User: How does this starting antibody Fv sit on its target, a bacterial response regulator transcription factor?

Target: MLQSDPRSIIYIEDDQEMIDLVAMILSRRGYEVKGIQGGRAGLSAIIDEKPDLILLDLMMPDIDGWDIFQQIRSRAETSAIPVIIITAKAQAIDKVLGLHIAKANDYICKPFRPQELLDSIDKVLRPGLAA

Starting design: VH: QVQLVQSGAEVKKPGASVKVSCKGSGYDFEWYYIHWVRQAPGQRLEWIGEILLGFRKTKYNQKFKGRVTLTVDISASTAYMELSSLRSEDTAVYYCARSDMLASPPQLDIWGQGTLVTVSS VL: DVVMTQSPLSLPVTPGEPASISCRSSQSLLSSSGKNKLNWYLQKPGQSPQLLIYGDSNRASGVPDRFSGSGSGTDFTLKISRVEAEDVGVYYCMQRLETPYTFGQGTKVEIK

Modelled complex:
């Protein structure tokens, strides 16, 4: 019988080194990260597994990351899953699009500090504990 | 100001051990690798190993595996390299240098001042 | 181990003139993500090494734009468009594709 309740995370990212590093950081908080290279493969996994949180890089070679975001939000079974955008697209217009127009749950610009990622995830998944 | 400050020069006899410290300041120490690199007189730089500080995960150059141990005291923001069974060819300046764990950007971007270890009979 | 070979090993220069340093690796440094794992360092007399170029062509913070890196795979070049007196020292390339990470022999740049 399992007493722990680790949170499952799907991270869509084309850089395997980044996937490995993020998974390592998040393991300190007991999160289980499944990193997926490729937007289409990532979307398929989200639909099948319905993770507690999605980390999404907008810059992928096979499909526009905004299209993935829209597909997540358009499906009833996945529309409520929180999405944190993690991307090198760091101009003010990109953040406005992500946070205020598309309504992503947070927007993290690369390069970022590990604590910045942890704080964002805590805010999104554990809002009653946020200060 | 981001910096790494190393312990002072050491003189050792063959067969002894040396422990060099590397104290970091001005940044989030636990989220970085510390690499150890040495430079013997007239020789190229030689990578000894690395430790990912917040996770205590190590990798060693196999040339030194068995003789080198990398450790960290997070509360003191200090990394350590211990090299045992010293030989005269271990005489070198030993450097620590950091790398951001999330970086595809700069690697070994900040270096300590170096620690001269002299091994003589 | 990946062998890094620099040429020339000694490079006397006149201030104001360009300089070029070559670095060749025994295997491709291109990672599966399409990034070259090649860095350049300068060790000025009496100092620790300092990072100049990372990922073959990206200048580190505070490095003047007279320094540029290029190349891919196994062949890399560091160029200094106009050498200044403060640029003297030994230049090293380093591969970070696989452990043990390895450095070139160094290229000593000195003013004539």
């Amino acid at each position: 019988m399992l007493q722990s309740d680790p949170r499952s995370i799907i991270y869509i990212e084309d850089d395997q080194e980044m996937i490995d590093l993020v998974a390592m950081i998040l393991s300190r908080r007991g999160y289980e990260v499944k990193g997926i290279q490729g937007g289409r493969a990532g979307l398929s996994a989200i639909i099948d597994e319905k993770p507690d949180l999605i980390l999404l890089d907008l810059m992928m070679p096979d499909i526009d990351g905004w299209d993935i975001f829209q597909q997540i939000r358009s499906r009833a079974e996945t529309s409520a899953i929180p999405v944190i955008i993690i991307t090198a697209k760091a101009q003010a217009i990109d953040k406005v699009l992500g946070l205020h127009i598309a309504k992503a749950n947070d927007y993290i610009c690369k390069p970022f500090r590990p604590q910045e990622l942890l704080d964002s995830i805590d805010k999104v998944l554990r809002p009653g504990l946020a200060a | 100001q981001v910096q790494l400050v190393q312990s002072g020069a050491e003189v050792k006899k063959p067969g002894a051990s040396v422990k060099v410290s590397c104290k970091g300041s001005g940044y989030d120490f636990e989220w970085y690798y510390i690499h150890w690199v040495r430079q013997a007189p007239g020789q190229r730089l030689e990578w000894i190993g690395e430790i990912l500080l917040g996770f205590r995960k190590t990798k060693y150059n196999q040339k030194f595996k068995g003789r080198v141990t990398l450790t960290v005291d997070i509360s003191a923001s200090t990394a350590y390299m211990e090299l045992s069974s010293l030989r005269s060819e271990d005489t070198a300046v030993y450097y620590c240098a950091r790398s951001d764990m999330l970086a595809s950007p700069p690697q070994l971007d900040i270096w300590g001042q170096g620690t001269l270890v002299t091994v003589s009979s | 181990d990946v062998v890094m070979t620099q040429s020339p090993l000694s490079l006397p220069v006149t201030p104001g003139e360009p300089a070029s340093i070559s670095c060749r690796s025994s295997q491709s440094l291109l990672s599966s993500s399409g990034k070259n794992k090649l860095n350049w360092y300068l060790q000025k007399p009496g100092q620790s090494p300092q990072l100049l170029i990372y990922g073959d062509s990206n200048r580190a913070s505070g490095v003047p734009d007279r320094f540029s890196g290029s190349g891919s795979g196994t062949d890399f070049t560091l160029k200094i468009s106009r050498v200044e007196a403060e640029d003297v020292g030994v230049y090293y390339c380093m591969q970070r594709l696989e452990t043990p990470y390895t450095f070139g022999q160094g290229t000593k740049v000195e003013i004539k």

Reply: The predictions give it no reliable position on the target, so its contacts are unknown. None of these binders has been made or tested; all structures and binding effects are computed. H: and L: mark the binder's heavy and light chains, and target residues have no prefix. Numbering runs sequentially along each chain, without an antibody scheme. The starting design is the current lead until a variant beats it.

User: Is the H:Phe55Gln variant predicted to bind less well than the current lead?

Reply: Yes, less well. The replacement trades an aromatic ring in CDR-H2 for a polar amide. Losing nonpolar surface may matter, but neither version settles convincingly on the target, so no particular contact can be blamed.

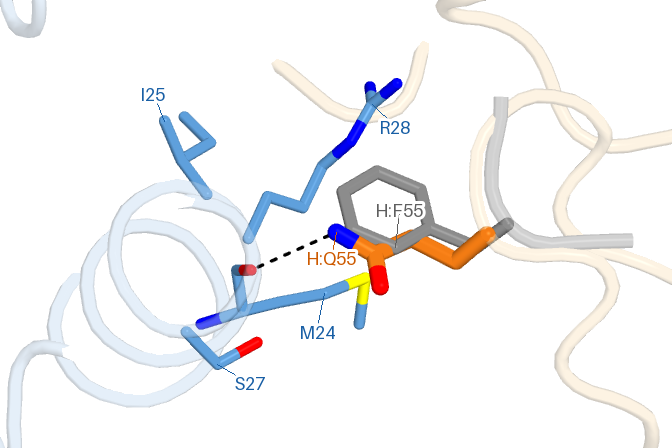
H:Phe55Gln with target Met24, Ile25, Ser27 and Arg28; in close-ups, the old side chain is gray, the new one orange and target residues blue. Dashes in these pictures mark polar contacts in a single prediction; the discussion ignores those that don't recur across predictions.

User: How does H:Lys57Thr look for binding?

Reply: Poor; predicted binding deteriorates. This CDR-H2 position gives up a long, positively charged side chain for a short, branched one. With both placements uncertain, lost reach and lost charge are equally possible explanations.

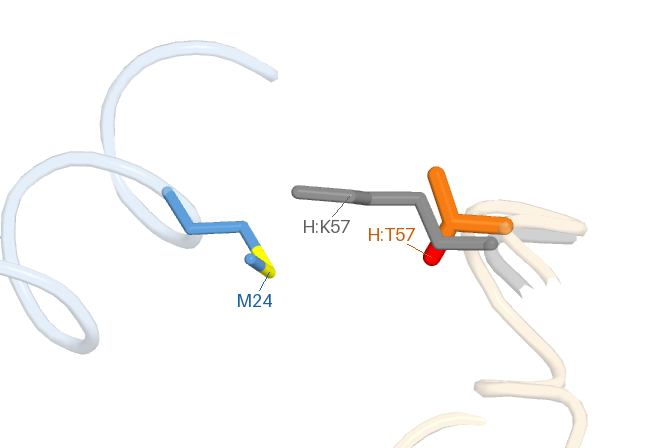
H:Lys57Thr, shown with target Met24.

User: Is the H:Leu52Phe variant worse at binding the target?

Reply: Yes, it is predicted to be worse. Phenylalanine keeps this CDR-H2 site hydrophobic but is larger and flatter than leucine. It may fit the loop less comfortably, though there is no dependable pose, before or after, to check that against.

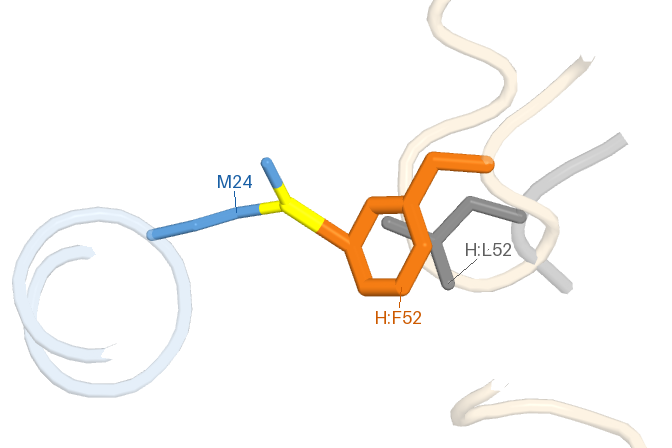
H:Leu52Phe, shown with target Met24.

User: Does H:Phe55Leu make this a weaker binder?

Reply: Yes, weaker in the predictions, and the binding position remains unresolved. Since nonpolar leucine and polar glutamine both fall short here, the ring's size or shape may count beyond simple hydrophobicity. H:Phe55 stays.

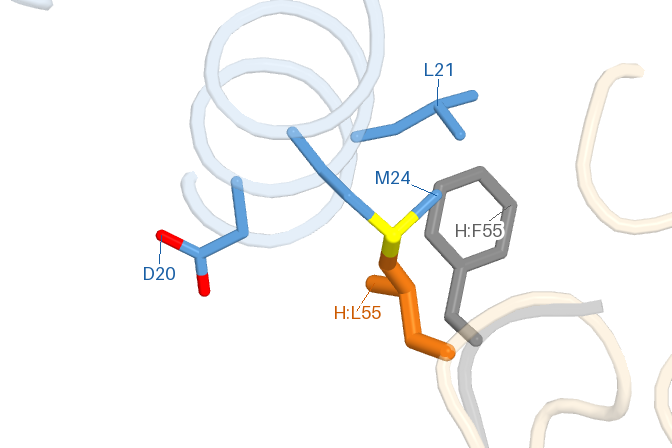
H:Phe55Leu with target Asp20, Leu21 and Met24, the old binder superimposed on the new pose.

User: Would you expect H:Met101Ile to loosen the binder's hold?

Reply: Yes, the modelled hold loosens. In CDR-H3, flexible methionine gives way to a side chain that branches next to the backbone. That could restrict how the loop fits, but neither version has contacts firm enough to interpret.

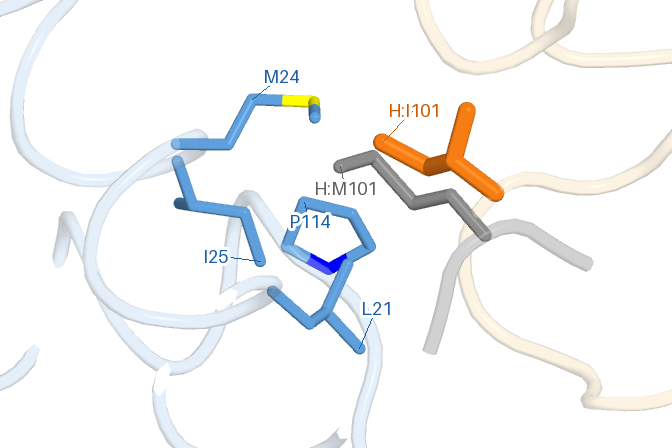
H:Met101Ile with target Leu21, Met24, Ile25 and Pro114.

User: Does the H:Asp100Glu variant bind less well than the current lead?

Reply: No, it is predicted to bind far better, and it becomes the current lead. The binder now takes a defined position, with H:Glu100 in CDR-H3 just brushing target Arg113 and Pro114. Glutamate keeps the negative charge and adds a methylene, which may bring its carboxylate nearer the positive arginine. Such light contact does not fully explain so large a gain.

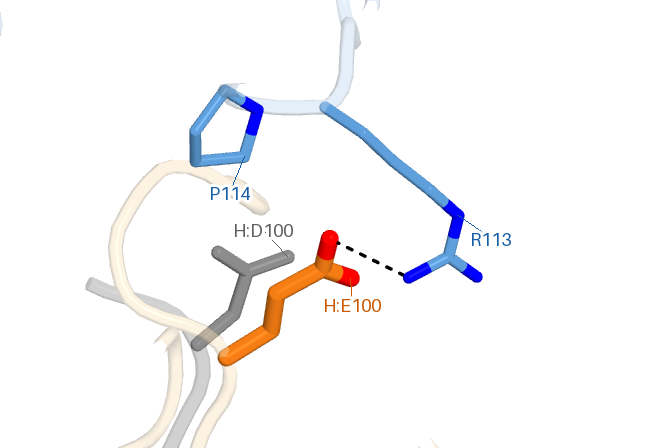
H:Asp100Glu with target Arg113 and Pro114.

User: How does H:Leu102Val look for binding?

Reply: Poor; computed binding declines. At this CDR-H3 position, leucine nestles against target Met18, Leu21, Ile25, Phe112 and Pro114, a hydrophobic patch. Valine only grazes Leu21 and Phe112, so it is probably too short to fill the space. Neighboring H:Met101 gains contact with target Met24, but that does not compensate.

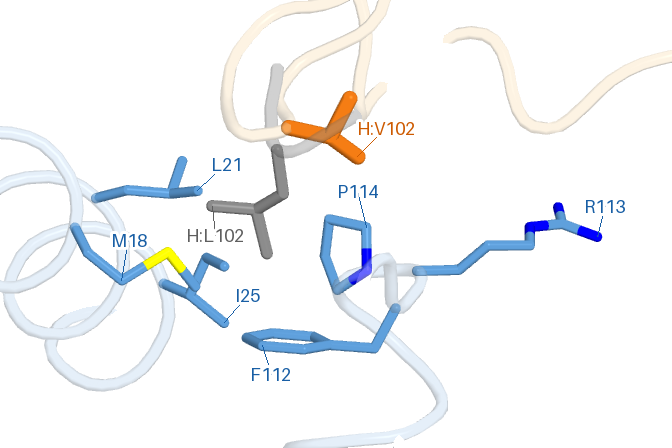
H:Leu102Val with target Met18, Leu21, Ile25, Phe112, Arg113 and Pro114.

User: Is the H:Trp31Glu variant worse at binding than the current lead?

Reply: Yes, far worse by prediction. The CDR-H1 tryptophan lies against target Ile25, Arg28, Pro114 and Leu118; with glutamate, the binder no longer has a reliable placement. An acid might seem a good partner for Arg28, but the rest of this surface is nonpolar and probably needs the broad indole ring to cover it.

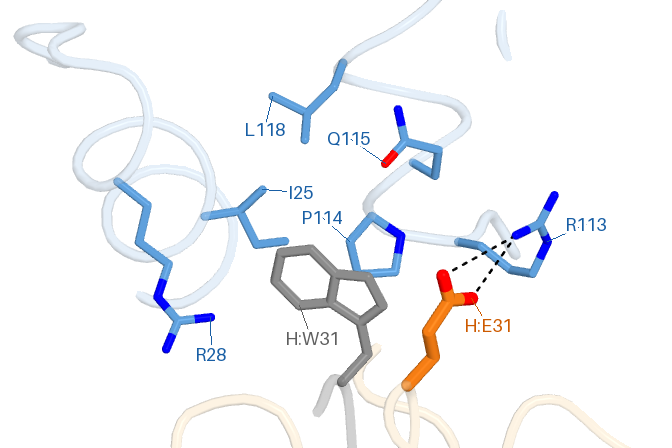
H:Trp31Glu with target Ile25, Arg28, Arg113, Pro114, Gln115 and Leu118.

User: Does L:Arg96Thr make this a weaker binder?

Reply: No, a stronger one in the predictions, and the replacement is carried forward. The CDR-L3 arginine makes only glancing contact with target Glu17, and threonine has no consistent target partner. No new contact explains the gain. Perhaps a bulky, charged side chain costs more to accommodate here than its weak contact repays.

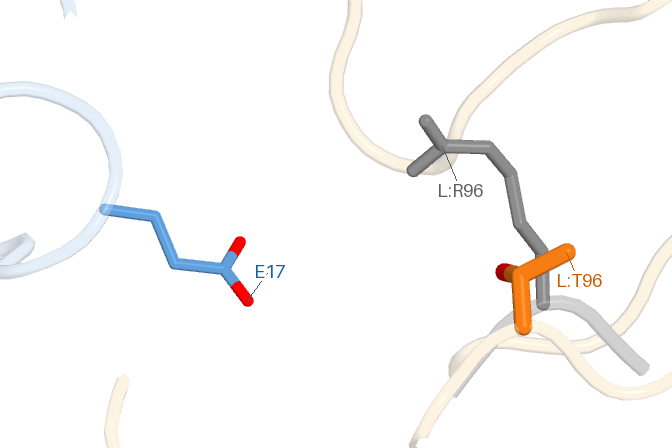
L:Arg96Thr, shown with target Glu17.

User: Would you expect H:Met101Leu to loosen the hold?

Reply: Yes, the predicted hold loosens greatly. Methionine rests on target Leu21 and Ile25, whereas the leucine variant loses its defined pose. The two side chains are similar in size and both hydrophobic, which points to shape: an unbranched chain may bend into a space that leucine's forked end cannot enter.

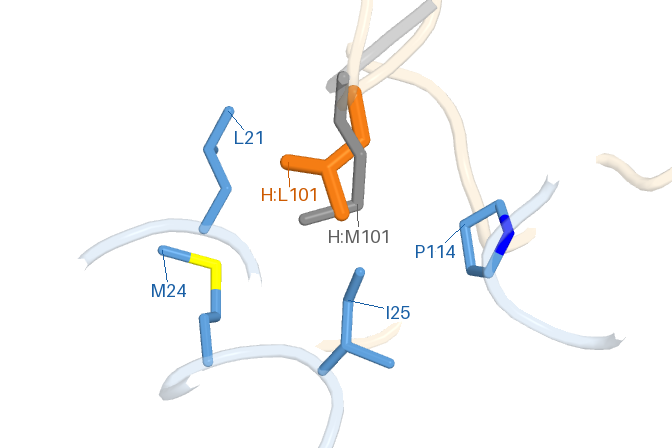
H:Met101Leu with target Leu21, Met24, Ile25 and Pro114.

User: Does H:Met101Ile, now made in the current lead, give a variant that binds less well?

Reply: Yes, it is again predicted to bind less well. Isoleucine keeps methionine's contacts with target Leu21 and Ile25 and adds Pro114, so the contacts alone do not explain the loss. Its stiffer, branched shape may fit with some strain. Touching more of the target need not mean fitting it better.

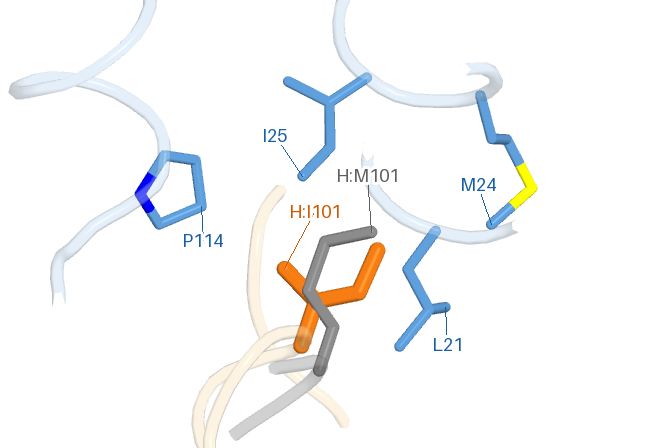
H:Met101Ile with target Leu21, Met24, Ile25 and Pro114.

User: How does L:Lys37Asn look for binding?

Reply: Unremarkable, with predicted binding about the same. The CDR-L1 lysine only skims target Glu17, and the shorter, neutral asparagine makes no lasting target contact. This suggests that the charge pairing contributes little. The current lead keeps L:Lys37.

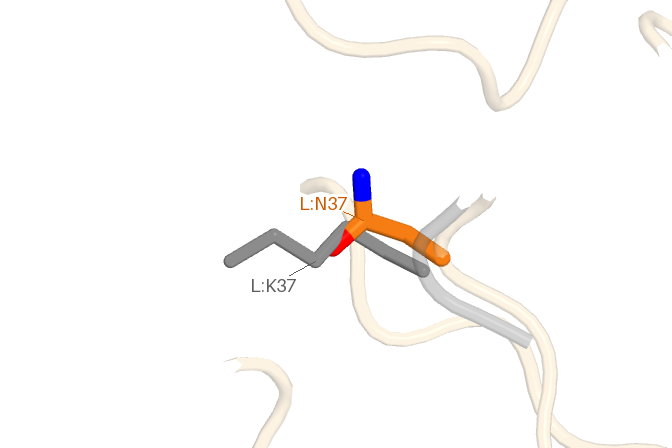
L:Lys37Asn, with the old binder superimposed on the new pose and no target residue near enough to draw.

User: Is the H:Met101Val variant worse at binding the target?

Reply: Yes, it is computed to be far worse. Methionine's contacts with target Leu21 and Ile25 give way to an uncertain placement of the whole binder. Valine is branched, like leucine and isoleucine, and also smaller, so it probably lacks both the flexibility and the reach of methionine.

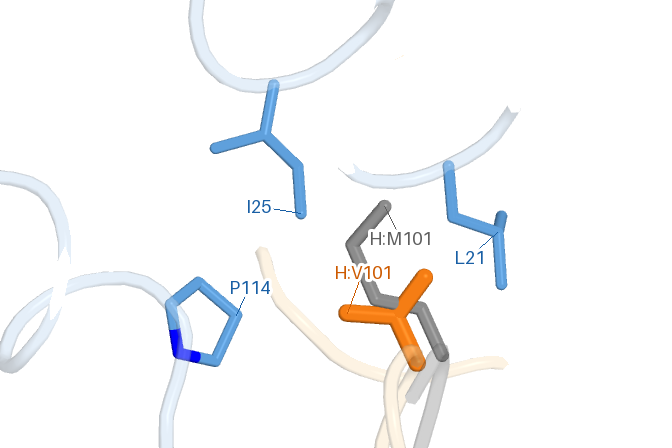
H:Met101Val with target Leu21, Ile25 and Pro114.

User: Does H:Ser104Leu make this a weaker binder?

Reply: No, it is predicted to make a stronger one, and this variant becomes the current lead. Serine in CDR-H3 scarcely reaches target Asp15, while leucine settles against Glu17, Met18 and Leu21 on a target helix. It probably extends the hydrophobic interface, using the carbon stem of Glu17 as well. Elsewhere, H:Phe55 gains contact with target Ile25, which may also help.

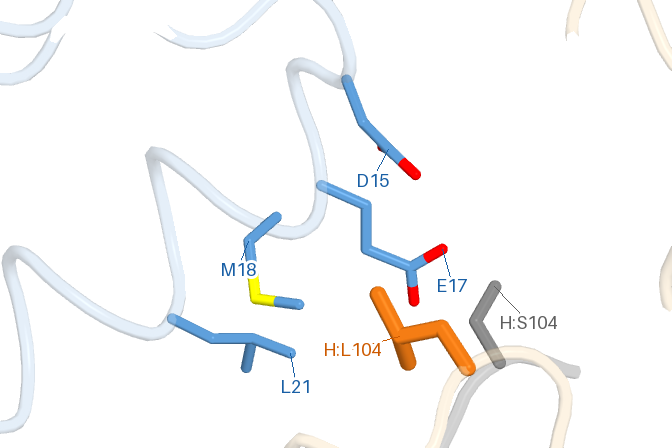
H:Ser104Leu with target Asp15, Glu17, Met18 and Leu21.

User: Would you expect H:Gly54Trp to loosen the hold?

Reply: Yes, the modelled hold loosens. Despite its bulk, tryptophan at this CDR-H2 site only brushes target Arg28, as glycine does. Meanwhile, H:Glu30 loses its salt bridge to Arg28, and H:Met101 loses contact with target Pro114. The large ring, or the loss of glycine's backbone freedom, may shift the surrounding loops.

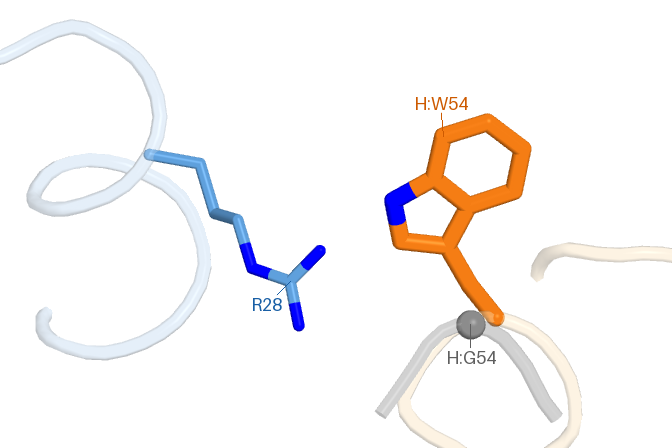
H:Gly54Trp, shown with target Arg28.

User: Does the H:Met101Phe variant bind less well than the current lead?

Reply: Yes, far less well in the predictions. Phenylalanine still meets target Leu21 and Ile25 but exchanges Pro114 for Met24, and H:Phe55 loses its contact with Ile25. The rigid ring seems to disturb the packing around it. Together with the branched replacements, it suggests that this site favors a slender, flexible side chain.

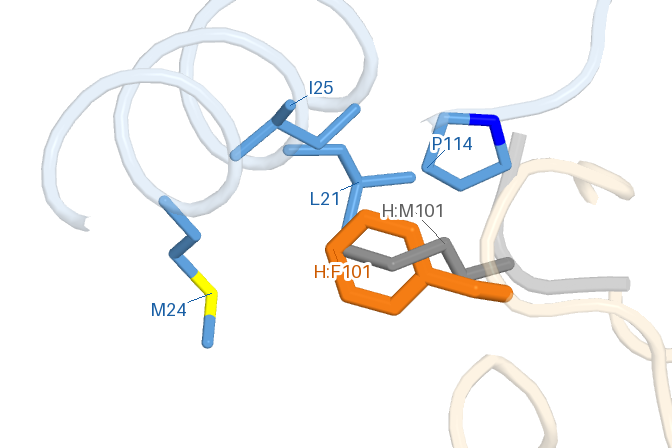
H:Met101Phe with target Leu21, Met24, Ile25 and Pro114.

User: How does H:Leu102Met look for binding?

Reply: Poor; predicted binding falls. Methionine retains leucine's contacts with target Leu21, Phe112 and Pro114 but trades Ile25 for Met18. Next door, H:Met101 moves from target Pro114 to Met24. With valine also worse here, leucine appears to offer the best-fitting combination of length and branching among those tried.

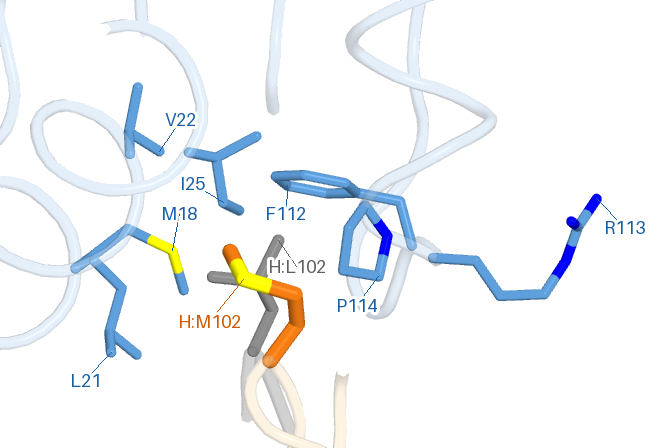
H:Leu102Met with target Met18, Leu21, Val22, Ile25, Phe112, Arg113 and Pro114.

User: Which design comes out best overall?

Reply: The one carrying H:Asp100Glu, L:Arg96Thr and H:Ser104Leu. It is predicted to bind far better than the start, with moderate confidence in its modelled interface.

Final design: VH: QVQLVQSGAEVKKPGASVKVSCKGSGYDFEWYYIHWVRQAPGQRLEWIGEILLGFRKTKYNQKFKGRVTLTVDISASTAYMELSSLRSEDTAVYYCARSEMLALPPQLDIWGQGTLVTVSS VL: DVVMTQSPLSLPVTPGEPASISCRSSQSLLSSSGKNKLNWYLQKPGQSPQLLIYGDSNRASGVPDRFSGSGSGTDFTLKISRVEAEDVGVYYCMQTLETPYTFGQGTKVEIK

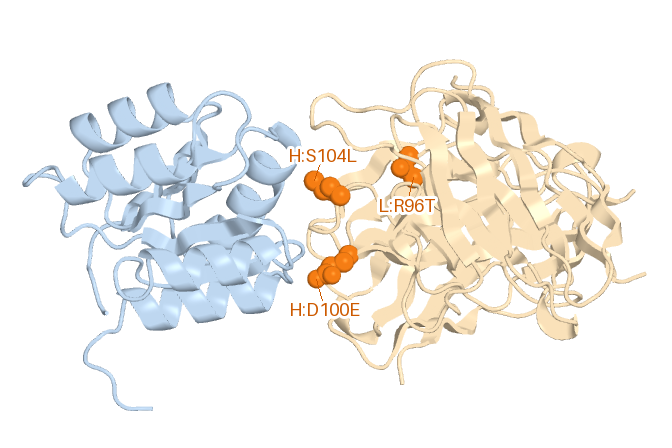
The whole final complex, with the target pale blue, the binder pale orange and the side chains that differ from the start as orange spheres.

User: What does this target want from a binder?

Reply: The predictions favor closely fitted hydrophobic side chains from the heavy chain over target Leu21, Ile25, Phe112 and Pro114. CDR-H3 supplies the center with flexible H:Met101 and branched H:Leu102, while H:Leu104 extends the cover to target Glu17 and Met18. Aromatic rings flank them: H:Trp31 on target Ile25 and Pro114, and H:Phe55 on Met24, Ile25 and Arg28. The long side chain of H:Lys57 also rests on target Met24.

Around that patch, the favored design pairs acids with the target's arginines. H:Glu30 forms a salt bridge with Arg28, and in the final model H:Glu100 forms one with Arg113, at a position where the shorter aspartate fares far worse. Positive light-chain residues near target Glu17 appear dispensable, and threonine is preferred to arginine at L:96.

The predictions argue against branching or a ring at H:101, valine or methionine at H:102, added bulk at H:52 or H:54, shortening H:Lys57, and removing the rings at H:31 or H:55. On this surface, the shape of a side chain seems to matter as much as its hydrophobicity.